# Fitting an antibody to a bacterial thioesterase

The site on this bacterial thioesterase mixes glutamines, threonines and charged side chains with a few leucines and isoleucines. That poses a chemical problem: covering nonpolar surface is generally favorable, but each polar group buried along with it gives up water and needs a new partner.

The target sequence: MLAKLPMAYLAGLRIATLTSELASVTIPYKYINKNPFNSIYFACLSMAAELSTGALCMMYVYRAHPAISMLVVHMEADFTKKAVGTITFTCQDGQLIQQAVETTKAAGQGVTVTATSIGTDERGEQVAIFRYTWSLKAKTGS

The starting antibody Fv: VH: QVQLQESGPGLVKPSQTLSLTCSFSGFSLTDSNYAVGWIRQPSGKGLEWLAHIYSSDAKLYNPSLKSRLTISKDTSKNQVSLKITSVTAADTAVYFCARRNGYRRVLDSWGQGTLVTVSS VL: DIQMTQSTSSLSASVGDRVTITCRASQSVDNYLNWYQQKPGKAVKLLIYWASSLQSGVPSRFSGSGSGTDYTLTISSLQQEDFATYFCQQNLAIHWTFGQGTKLEIK

A model of the two together, with the target as the first chain:
């Protein structure tokens, strides 16, 4: 998977968990990920958060019939603590995403779903909260 | 009808391991929409989330307690268990198990709770 | 973590009163907010989810409102069985957090 995401690979992102209910993605503190203030660059945090939500979307649309396209159409972030060390982004919205996939299959129209990803440090303290809005559209009506 | 019931030791000595079991009926953890979790309430205080476990066996823990908590399930018996190691008087509380509805993101069914006292 | 604050720890009211219980989040929870009712010796009961949606089987005198950081639970005409402790809970973050509770007592 990460072979097709070269920036994610270079940044050291790993999918630690991927189930029907949740996904988690880790991003390490590395020289190439750092900002000038010795924490993780916010764009790298955003990439990890996006992958945690997008991995759930990809899992539910994988080999779907009819085929379903997916696209990020909006994102919001709040940064609440300096991101030092390895940060874990967890999205627990797998069932919300599954429902959106079933809806676009039944209606034949595009739907949006907003999934929340929470970044936590190695002590478990929240460092950032991301909301990613995905557009999902079945290519043919059912 | 959905029912959950906690069972536990009632009294535990400091430094020992507290073991709790939630037995439930009216649903199954073969359904990925549901998870079961544990919440506690010390006397006269608020509710504190401890952990929950999904049908896939994915687990989430309260990070302030994570090193001491282990949650597990036995899907065929409709049971979820929680262990808390190295208990102290601060672990004295009423312990609840509850069902999480993933689609609605709510705790839609709770047990009545079981009191656990940590005392020498 | 997102902290939930219920500024009033107890309220006294009479049967028939309109009662409002408030809850404030330390940051926006985007309507991912639930309300629960707790009575001694009984299972906790879900009342309101997604800030304003009424759970099945809950009397229509209960309602929820609010957005962002500020949320309210309203009981339009208090009944004898409504004397209980009420908790808010945010469900935006994966680490569930609850308000401290508001105890509703008979006057």
């Amino acid at each position: 998977m990460l072979a097709k995401l070269p920036m994610a690979y270079l940044a050291g992102l790993r999918i630690a968990t991927l189930t029907s209910e949740l996904a988690s993605v880790t991003i390490p503190y590395k020289y190439i990920n750092k900002n000038p203030f010795n924490s993780i660059y916010f764009a790298c945090l955003s990439m990890a958060a996006e992958l945690s939500t997008g991995a759930l979307c990809m899992m539910y649309v994988y080999r779907a019939h009819p085929a379903i396209s997916m696209l990020v159409v909006h994102m919001e972030a709040d940064f609440t603590k300096k991101a030092v060390g390895t940060i874990t982004f967890t999205c627990q919205d797998g069932q919300l995403i599954q429902q959106a996939v079933e809806t676009t299959k039944a209606a034949g129209q595009g739907v949006t779903v907003t999934a929340t990803s929470i970044g936590t440090d190695e002590r478990g303290e929240q460092v950032a909260i991301f909301r990613y809005t995905w557009s999902l559209k079945a290519k043919t009506g059912s | 009808q959905v029912q959950l019931q906690e069972s536990g030791p009632g009294l535990v000595k400091p430094s020992q391991t507290l073991s709790l079991t939630c037995s439930f009926s009216g649903f199954s953890l073969t359904d990925s929409n549901y998870a079961v979790g544990w919440i506690r309430q010390p006397s006269g205080k608020g509710l504190e989330w401890l952990a929950h476990i999904y049908s896939s066996d994915a687990k989430l823990y309260n990070p302030s307690l994570k090193s001491r908590l282990t949650i597990s399930k036995d899907t065929s018996k409709n049971q979820v268990s929680l262990k808390i190691t190295s208990v102290t008087a601060a672990d004295t509380a009423v312990y609840f198990c509850a069902r999480r509805n993933g689609y609605r993101r709510v705790l839609d069914s709770w047990g009545q709770g079981t009191l656990v006292t940590v005392s020498s | 973590d997102i902290q939930m604050t219920q500024s009033t720890s107890s309220l006294s009211a009479s049967v028939g009163d309109r009662v409002t219980i408030t809850c404030r989040a330390s940051q926006s929870v985007d309507n991912y907010l639930n309300w629960y009712q707790q009575k001694p010796g009984k299972a906790v009961k879900l009342l309101i989810y997604w800030a304003s949606s009424l759970q099945s089987g809950v009397p229509s005198r209960f309602s929820g409102s609010g957005s962002g950081t500020d949320y309210t639970l309203t009981i339009s005409s208090l009944q004898q069985e409504d004397f209980a402790t009420y908790f808010c809970q945010q469900n935006l973050a994966i680490h569930w957090t609850f308000g401290q509770g508001t105890k509703l007592e008979i006057k």

All structures and effects on binding here are model predictions, untested by any assay. Numbering is sequential along each chain, with antibody residues marked heavy or light. Each step edits the incumbent, the best design so far.

Step 1. Light L92E, in CDR-L3, makes predicted binding far weaker. The leucine rests against target Thr116 and Ile129, while the glutamate variant cannot be placed reliably. Burying a charge on that largely nonpolar patch is probably costly.

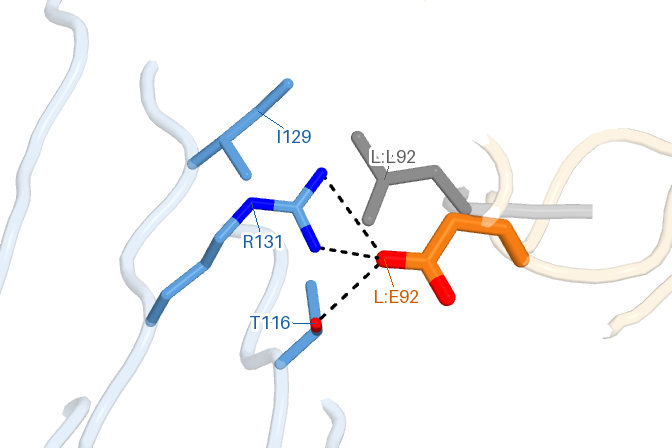
Light L92E, with the old side chain in gray, the new one in orange, and target Thr116, Ile129 and Arg131 in blue. Here and below, any dashes link polar atoms that lie close in one sampled model; the description keeps to bonds found in a majority of the models.

Step 2. Heavy S56K and G102L together are expected to reduce affinity sharply. Heavy Ser56 in CDR-H2 contacts target Thr19 and makes two hydrogen bonds to Glu21, while heavy Gly102 in CDR-H3 only grazes target Gln95. No dependable complex emerges. Lysine may not fit the serine's niche, but either edit could be responsible.

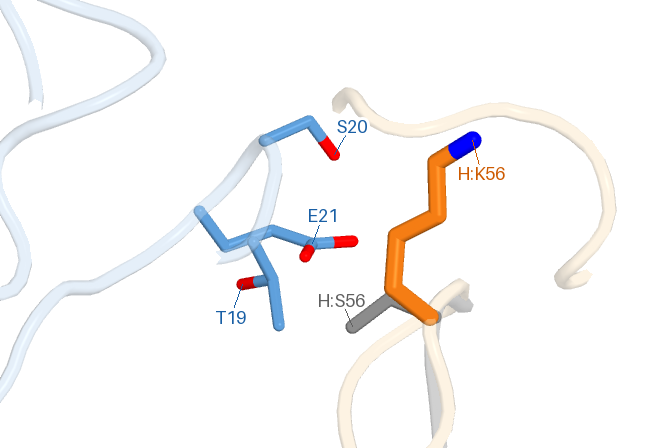
Heavy S56K, laid onto the incumbent's pose, near target Thr19, Ser20 and Glu21.

Step 3. With heavy N33S, Y54F, A58V and L60F, predicted binding is about the same, so the incumbent stays. Heavy Phe54 lacks the tyrosine's hydrogen bond to target Gln92, and heavy Arg100 supplies one instead. Heavy position 60 shifts from target Leu22 to Gln92, while heavy 33 and 58 remain marginal. Heavy Ser32 gains a hydrogen bond and heavy Ser56 loses one, so gains and losses may cancel.

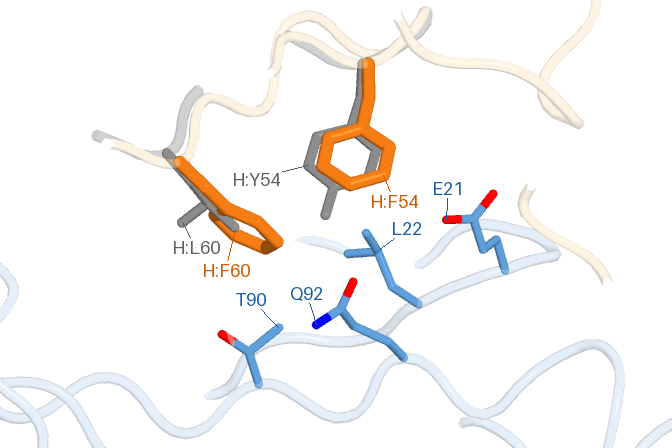
Heavy Y54F and L60F near target Glu21, Leu22 and Gln92, with the old binder laid onto the new pose.

Step 4. The modelled interaction gets much weaker with heavy R105Y and light D30E. The original residues form salt bridges, heavy Arg105 with target Asp93 and light Asp30 with target Arg131, and the variant has no trustworthy placement. Tyrosine removes one charge and glutamate extends the other, though their costs cannot be separated.

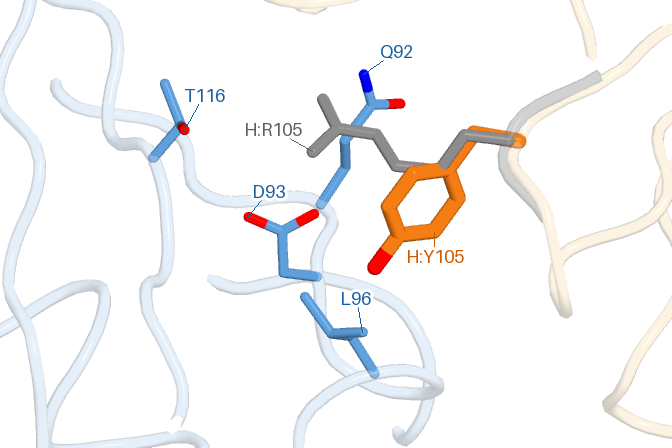
Heavy R105Y, laid onto the incumbent's pose, near target Gln92, Asp93 and Leu96.

Step 5. Heavy Y54F alone is predicted to bind far more tightly and becomes the incumbent. The CDR-H2 ring still lies against target Glu21 and Leu22. Target Gln92 loses its contact with light Ile94 and trades its hydrogen bond to the tyrosine for one to heavy Arg100, plausibly a better partner. The other edits in step 3 apparently masked this benefit.

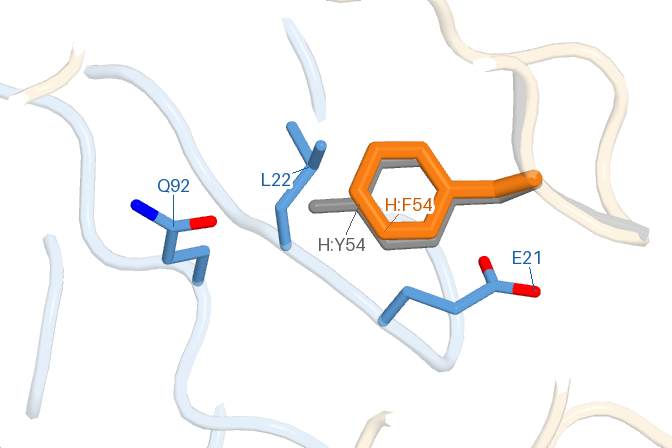
Heavy Y54F beside target Glu21, Leu22 and Gln92.

Step 6. Light I94F, in CDR-L3, is expected to reduce affinity. Isoleucine sits on target Thr90 and Ile118, whereas phenylalanine meets Thr120 instead. Light Tyr32 also loses its hydrogen bond to target Thr116, and light Asp30 comes near the like-charged target Glu76. The ring may be bulky enough to displace the light chain.

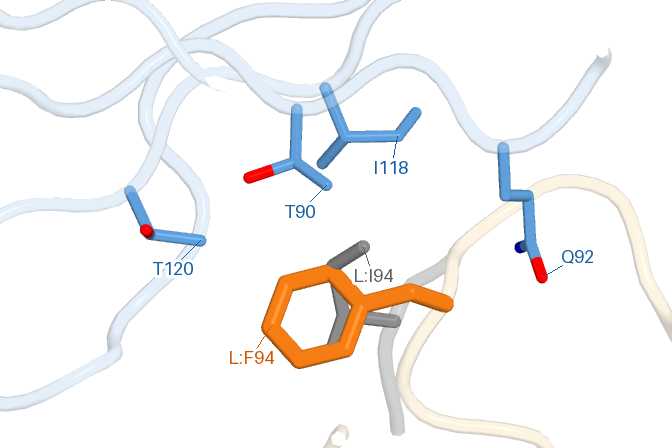
Light I94F among target Thr90, Ile118 and Thr120.

Step 7. Heavy N33K, S55A, G102L and Y103K leave predicted binding essentially unchanged and are not kept. Heavy Leu102 adds contact with target Glu21 and Gln95, and heavy Lys103 retains target Leu96 and Gln99, hydrogen bonding to the latter. Heavy Ala55 preserves a backbone bond to target Glu21, while heavy Lys33 stays peripheral. The added contacts bring no net benefit.

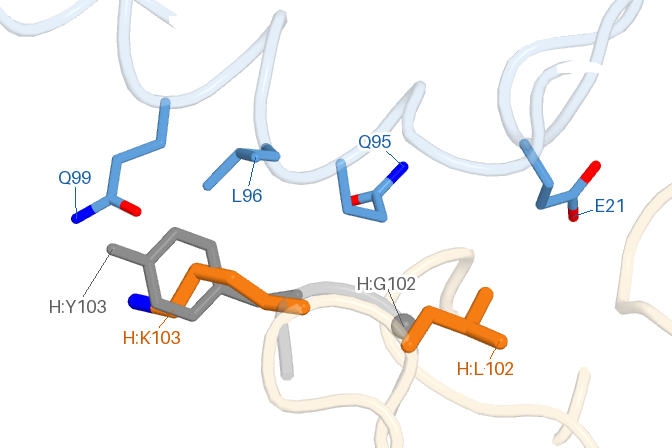
Heavy Y103K and G102L with target Glu21, Gln95, Leu96 and Gln99.

Step 8. After heavy S32H and R105K, predicted binding is much weaker. The CDR-H1 histidine adds contacts with target Ser20 and replaces serine's hydrogen bond to Gln95 with a backbone one. Lysine, like arginine, touches target Gln92 and pairs with Asp93. Light Tyr32 loses its bond to target Thr116, but the contacts hardly explain so large a drop.

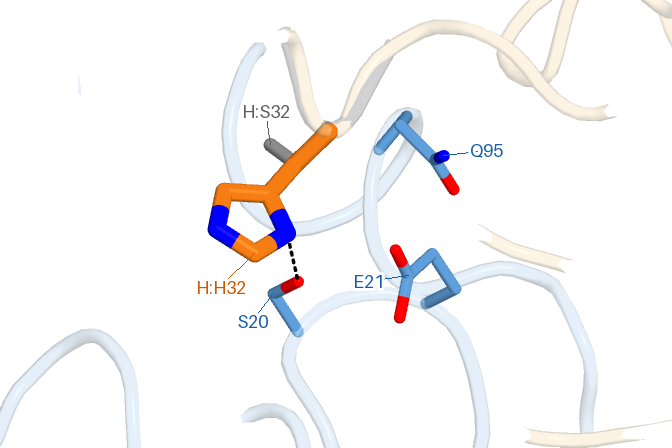
Heavy S32H near target Ser20, Glu21 and Gln95.

Step 9. Heavy S32L with F54Y is predicted to bind far more weakly. Leucine cannot make serine's side-chain hydrogen bond to target Gln95, and tyrosine restores the hydroxyl whose removal helped in step 5. Both may contribute, but there is no reliable complex to inspect.

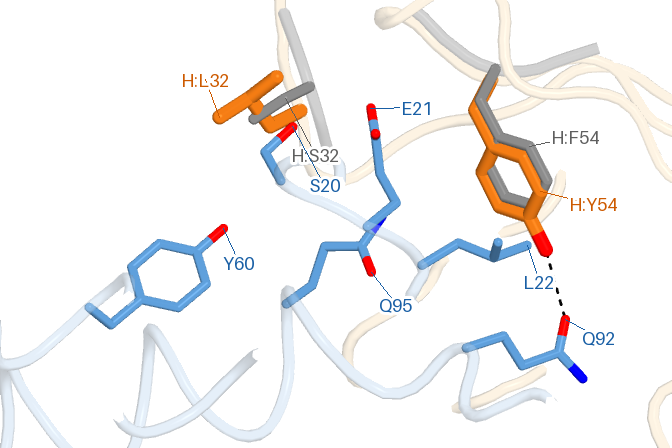
Heavy S32L and F54Y with target Glu21, Leu22, Gln92 and Gln95.

Step 10. Heavy G102N and light I94L are expected to enhance affinity, and both join the incumbent. Asparagine settles against target Gln95, which glycine scarcely reached, while leucine keeps isoleucine's contacts with target Thr90 and Ile118. A closer fit at either site could account for the gain.

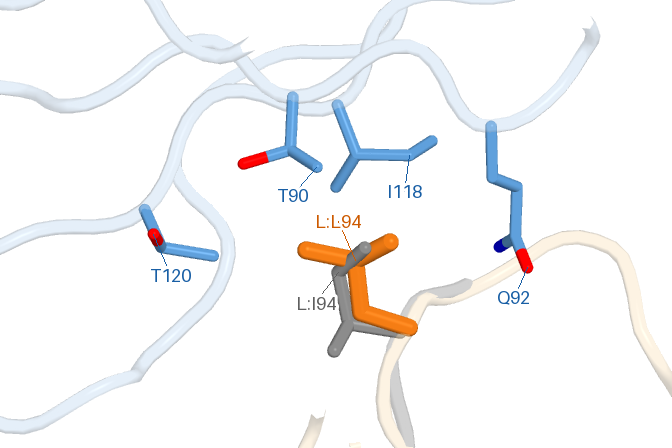
Light I94L among target Thr90, Gln92 and Ile118.

Step 11. With heavy L60N, in CDR-H2, the modelled interaction gets far weaker. Leucine only brushes target Gln92; asparagine hydrogen bonds to it, and that glutamine swaps contact with heavy Arg105 for light Leu94. The new bond may not repay the cost of stripping water from an amide.

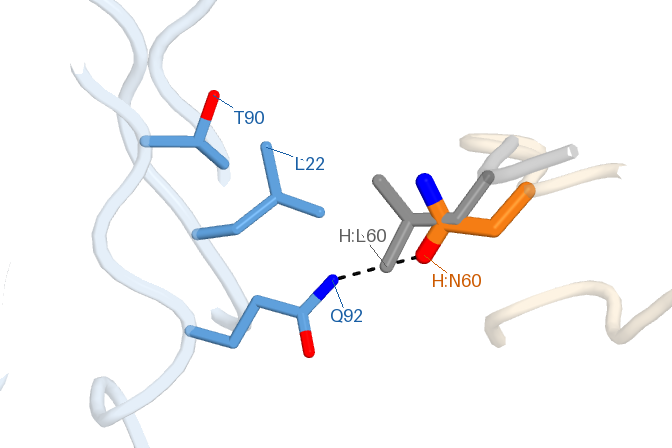
Heavy L60N near target Leu22, Thr90 and Gln92.

Step 12. Heavy Y103R plus light L94F gives weaker predicted binding. Arginine keeps tyrosine's contacts with target Gln95 and Gln99 and bonds to Gln98, but gives up Leu96. Phenylalanine keeps target Ile118 while trading Thr90 for Thr120. Step 6 makes the phenylalanine a suspect, leaving the arginine's share uncertain.

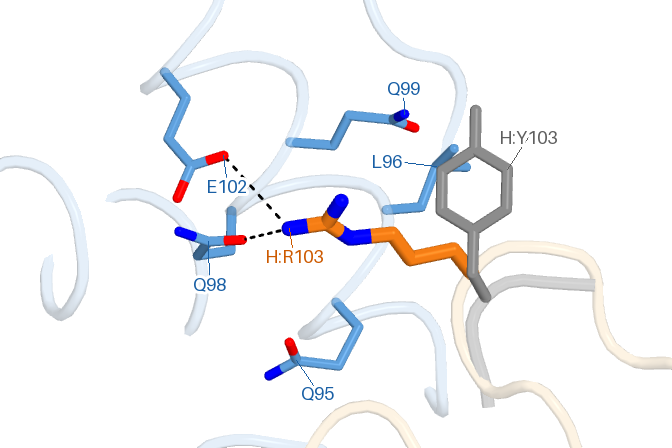
Heavy Y103R alongside target Gln95, Leu96, Gln98 and Gln99.

Step 13. Heavy R100T, in CDR-H3, is expected to reduce affinity greatly. Arginine hydrogen bonds to target Gln92, and the variant finds no convincing binding position. Threonine is probably too short to reach, which fits the reading of step 5.

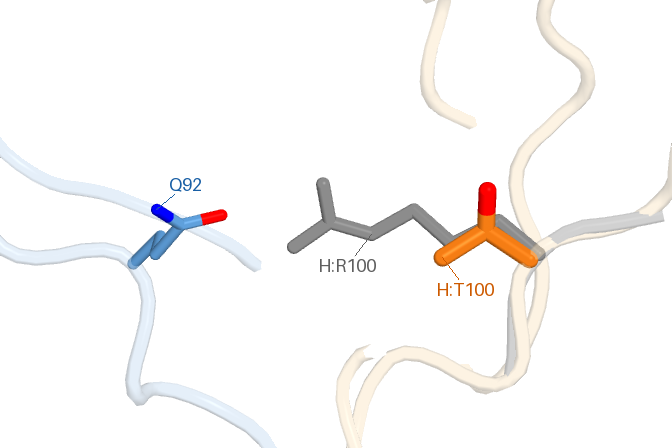
Heavy R100T, laid onto the incumbent's pose, near target Gln92.

Step 14. Heavy N102I makes the modelled interaction much weaker. Both side chains lie against target Gln95, but heavy Tyr103 now loses its contact there. Light Asp30 also stops packing against target Arg131, and light Tyr32 loses its bond to target Thr116. A side chain branched so near the backbone may distort the loop.

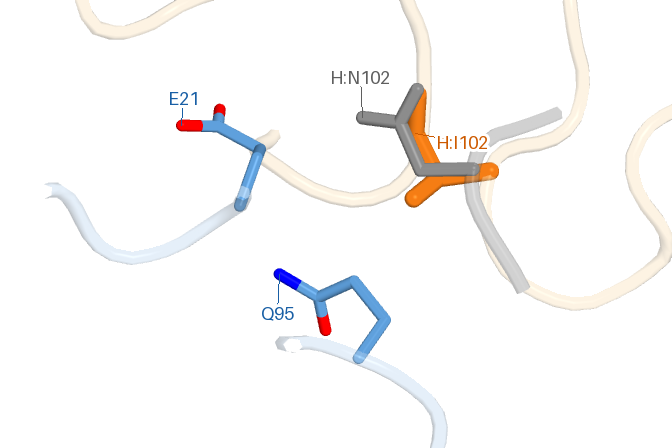
Heavy N102I with target Glu21 and Gln95.

Step 15. The variant with heavy Y103Q and light L94F is predicted to bind much more weakly. Glutamine offers a hydrogen bond to target Gln99 in place of tyrosine's broad contact with Gln95, Leu96 and Gln99. Phenylalanine leaves target Thr90 and Ile118 for Thr120. Lost packing at both sites is a likely cause.

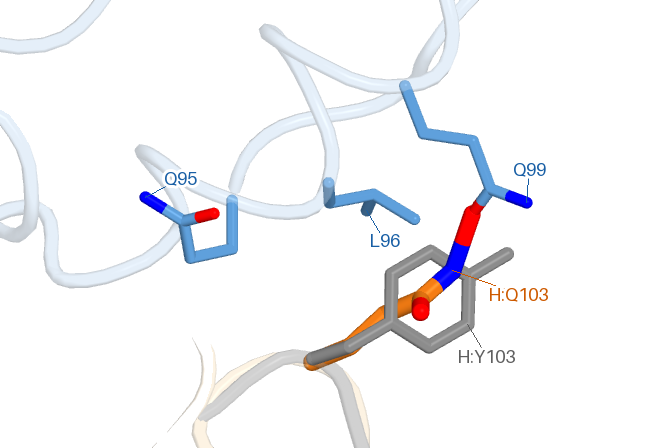
Heavy Y103Q alongside target Gln95, Leu96 and Gln99.

Step 16. With heavy R100K and N102L, predicted binding is weaker. Lysine keeps the hydrogen bond to target Gln92, and leucine touches Glu21 as well as Gln95. The cost may lie nearby: heavy Ser55 loses a bond to target Glu21, and heavy Ala58 and Tyr103 lose contact with target Leu22 and Gln95, respectively.

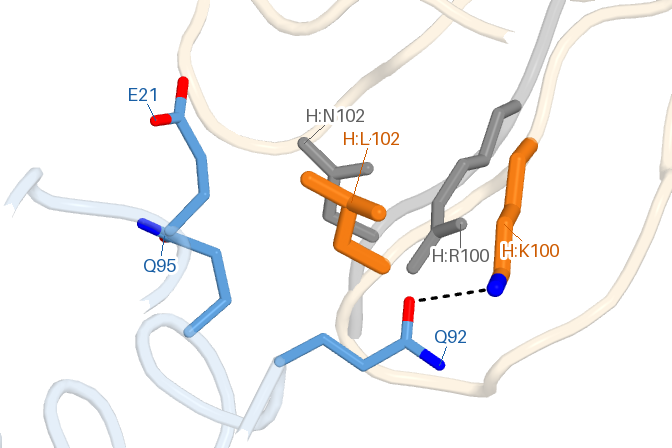
Heavy N102L and R100K with target Glu21, Gln92 and Gln95.

Step 17. Heavy N33K, A35G and S55A with light N91S make predicted binding stronger, and all are kept. Heavy Lys33 still only skims target Gln95, heavy position 35 makes no steady contact either way, and heavy Ala55 keeps just the backbone bond to target Glu21. Light Ser91 now grazes target Gln92, which gains a backbone hydrogen bond with light Ala93. That may outweigh bonds lost by heavy Ser32 and light Tyr32, though no single edit can be credited.

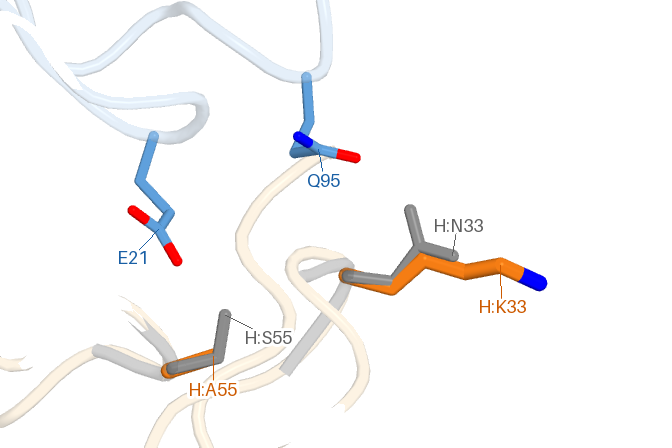
Heavy S55A and N33K near target Glu21 and Gln95.

The best design overall comes from step 17: VH: QVQLQESGPGLVKPSQTLSLTCSFSGFSLTDSKYGVGWIRQPSGKGLEWLAHIFASDAKLYNPSLKSRLTISKDTSKNQVSLKITSVTAADTAVYFCARRNNYRRVLDSWGQGTLVTVSS VL: DIQMTQSTSSLSASVGDRVTITCRASQSVDNYLNWYQQKPGKAVKLLIYWASSLQSGVPSRFSGSGSGTDYTLTISSLQQEDFATYFCQQSLALHWTFGQGTKLEIK

It carries heavy N33K, A35G, Y54F, S55A and G102N with light N91S and I94L, and is predicted to bind far more tightly than the start.

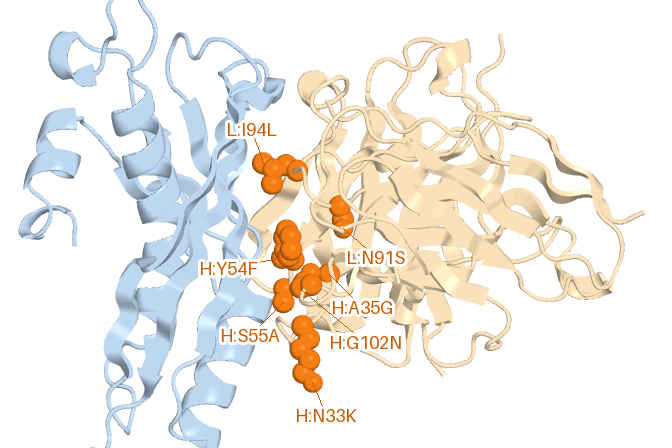
The final complex, with the target pale blue, the binder pale orange and side chains that differ from the start as orange spheres.

So what does this target want? The predictions favor a phenylalanine at heavy 54 against target Glu21 and Leu22, leaving target Gln92 to hydrogen bond with heavy Arg100 and the backbone of light Ala93. On the target's strands they favor aliphatic side chains, with light Leu92 on target Thr116 and light Leu94 on target Thr90 and Ile118. Along the helix bearing target Gln95, Leu96 and Gln99, the preferred design places a small amide at heavy 102 and a broad ring at heavy 103.

It also keeps small hydrogen-bonding serines at heavy 32 and 56, and the salt bridges from heavy Arg105 to target Asp93 and light Asp30 to target Arg131, although these positions were only edited in combination.

The predictions disfavor an acid at light 92, phenylalanine at light 94, asparagine at heavy 60, threonine at heavy 100 and isoleucine at heavy 102. They also suggest judging a new hydrogen bond by what happens around it, since on this polar surface an added bond can come with weaker predicted binding.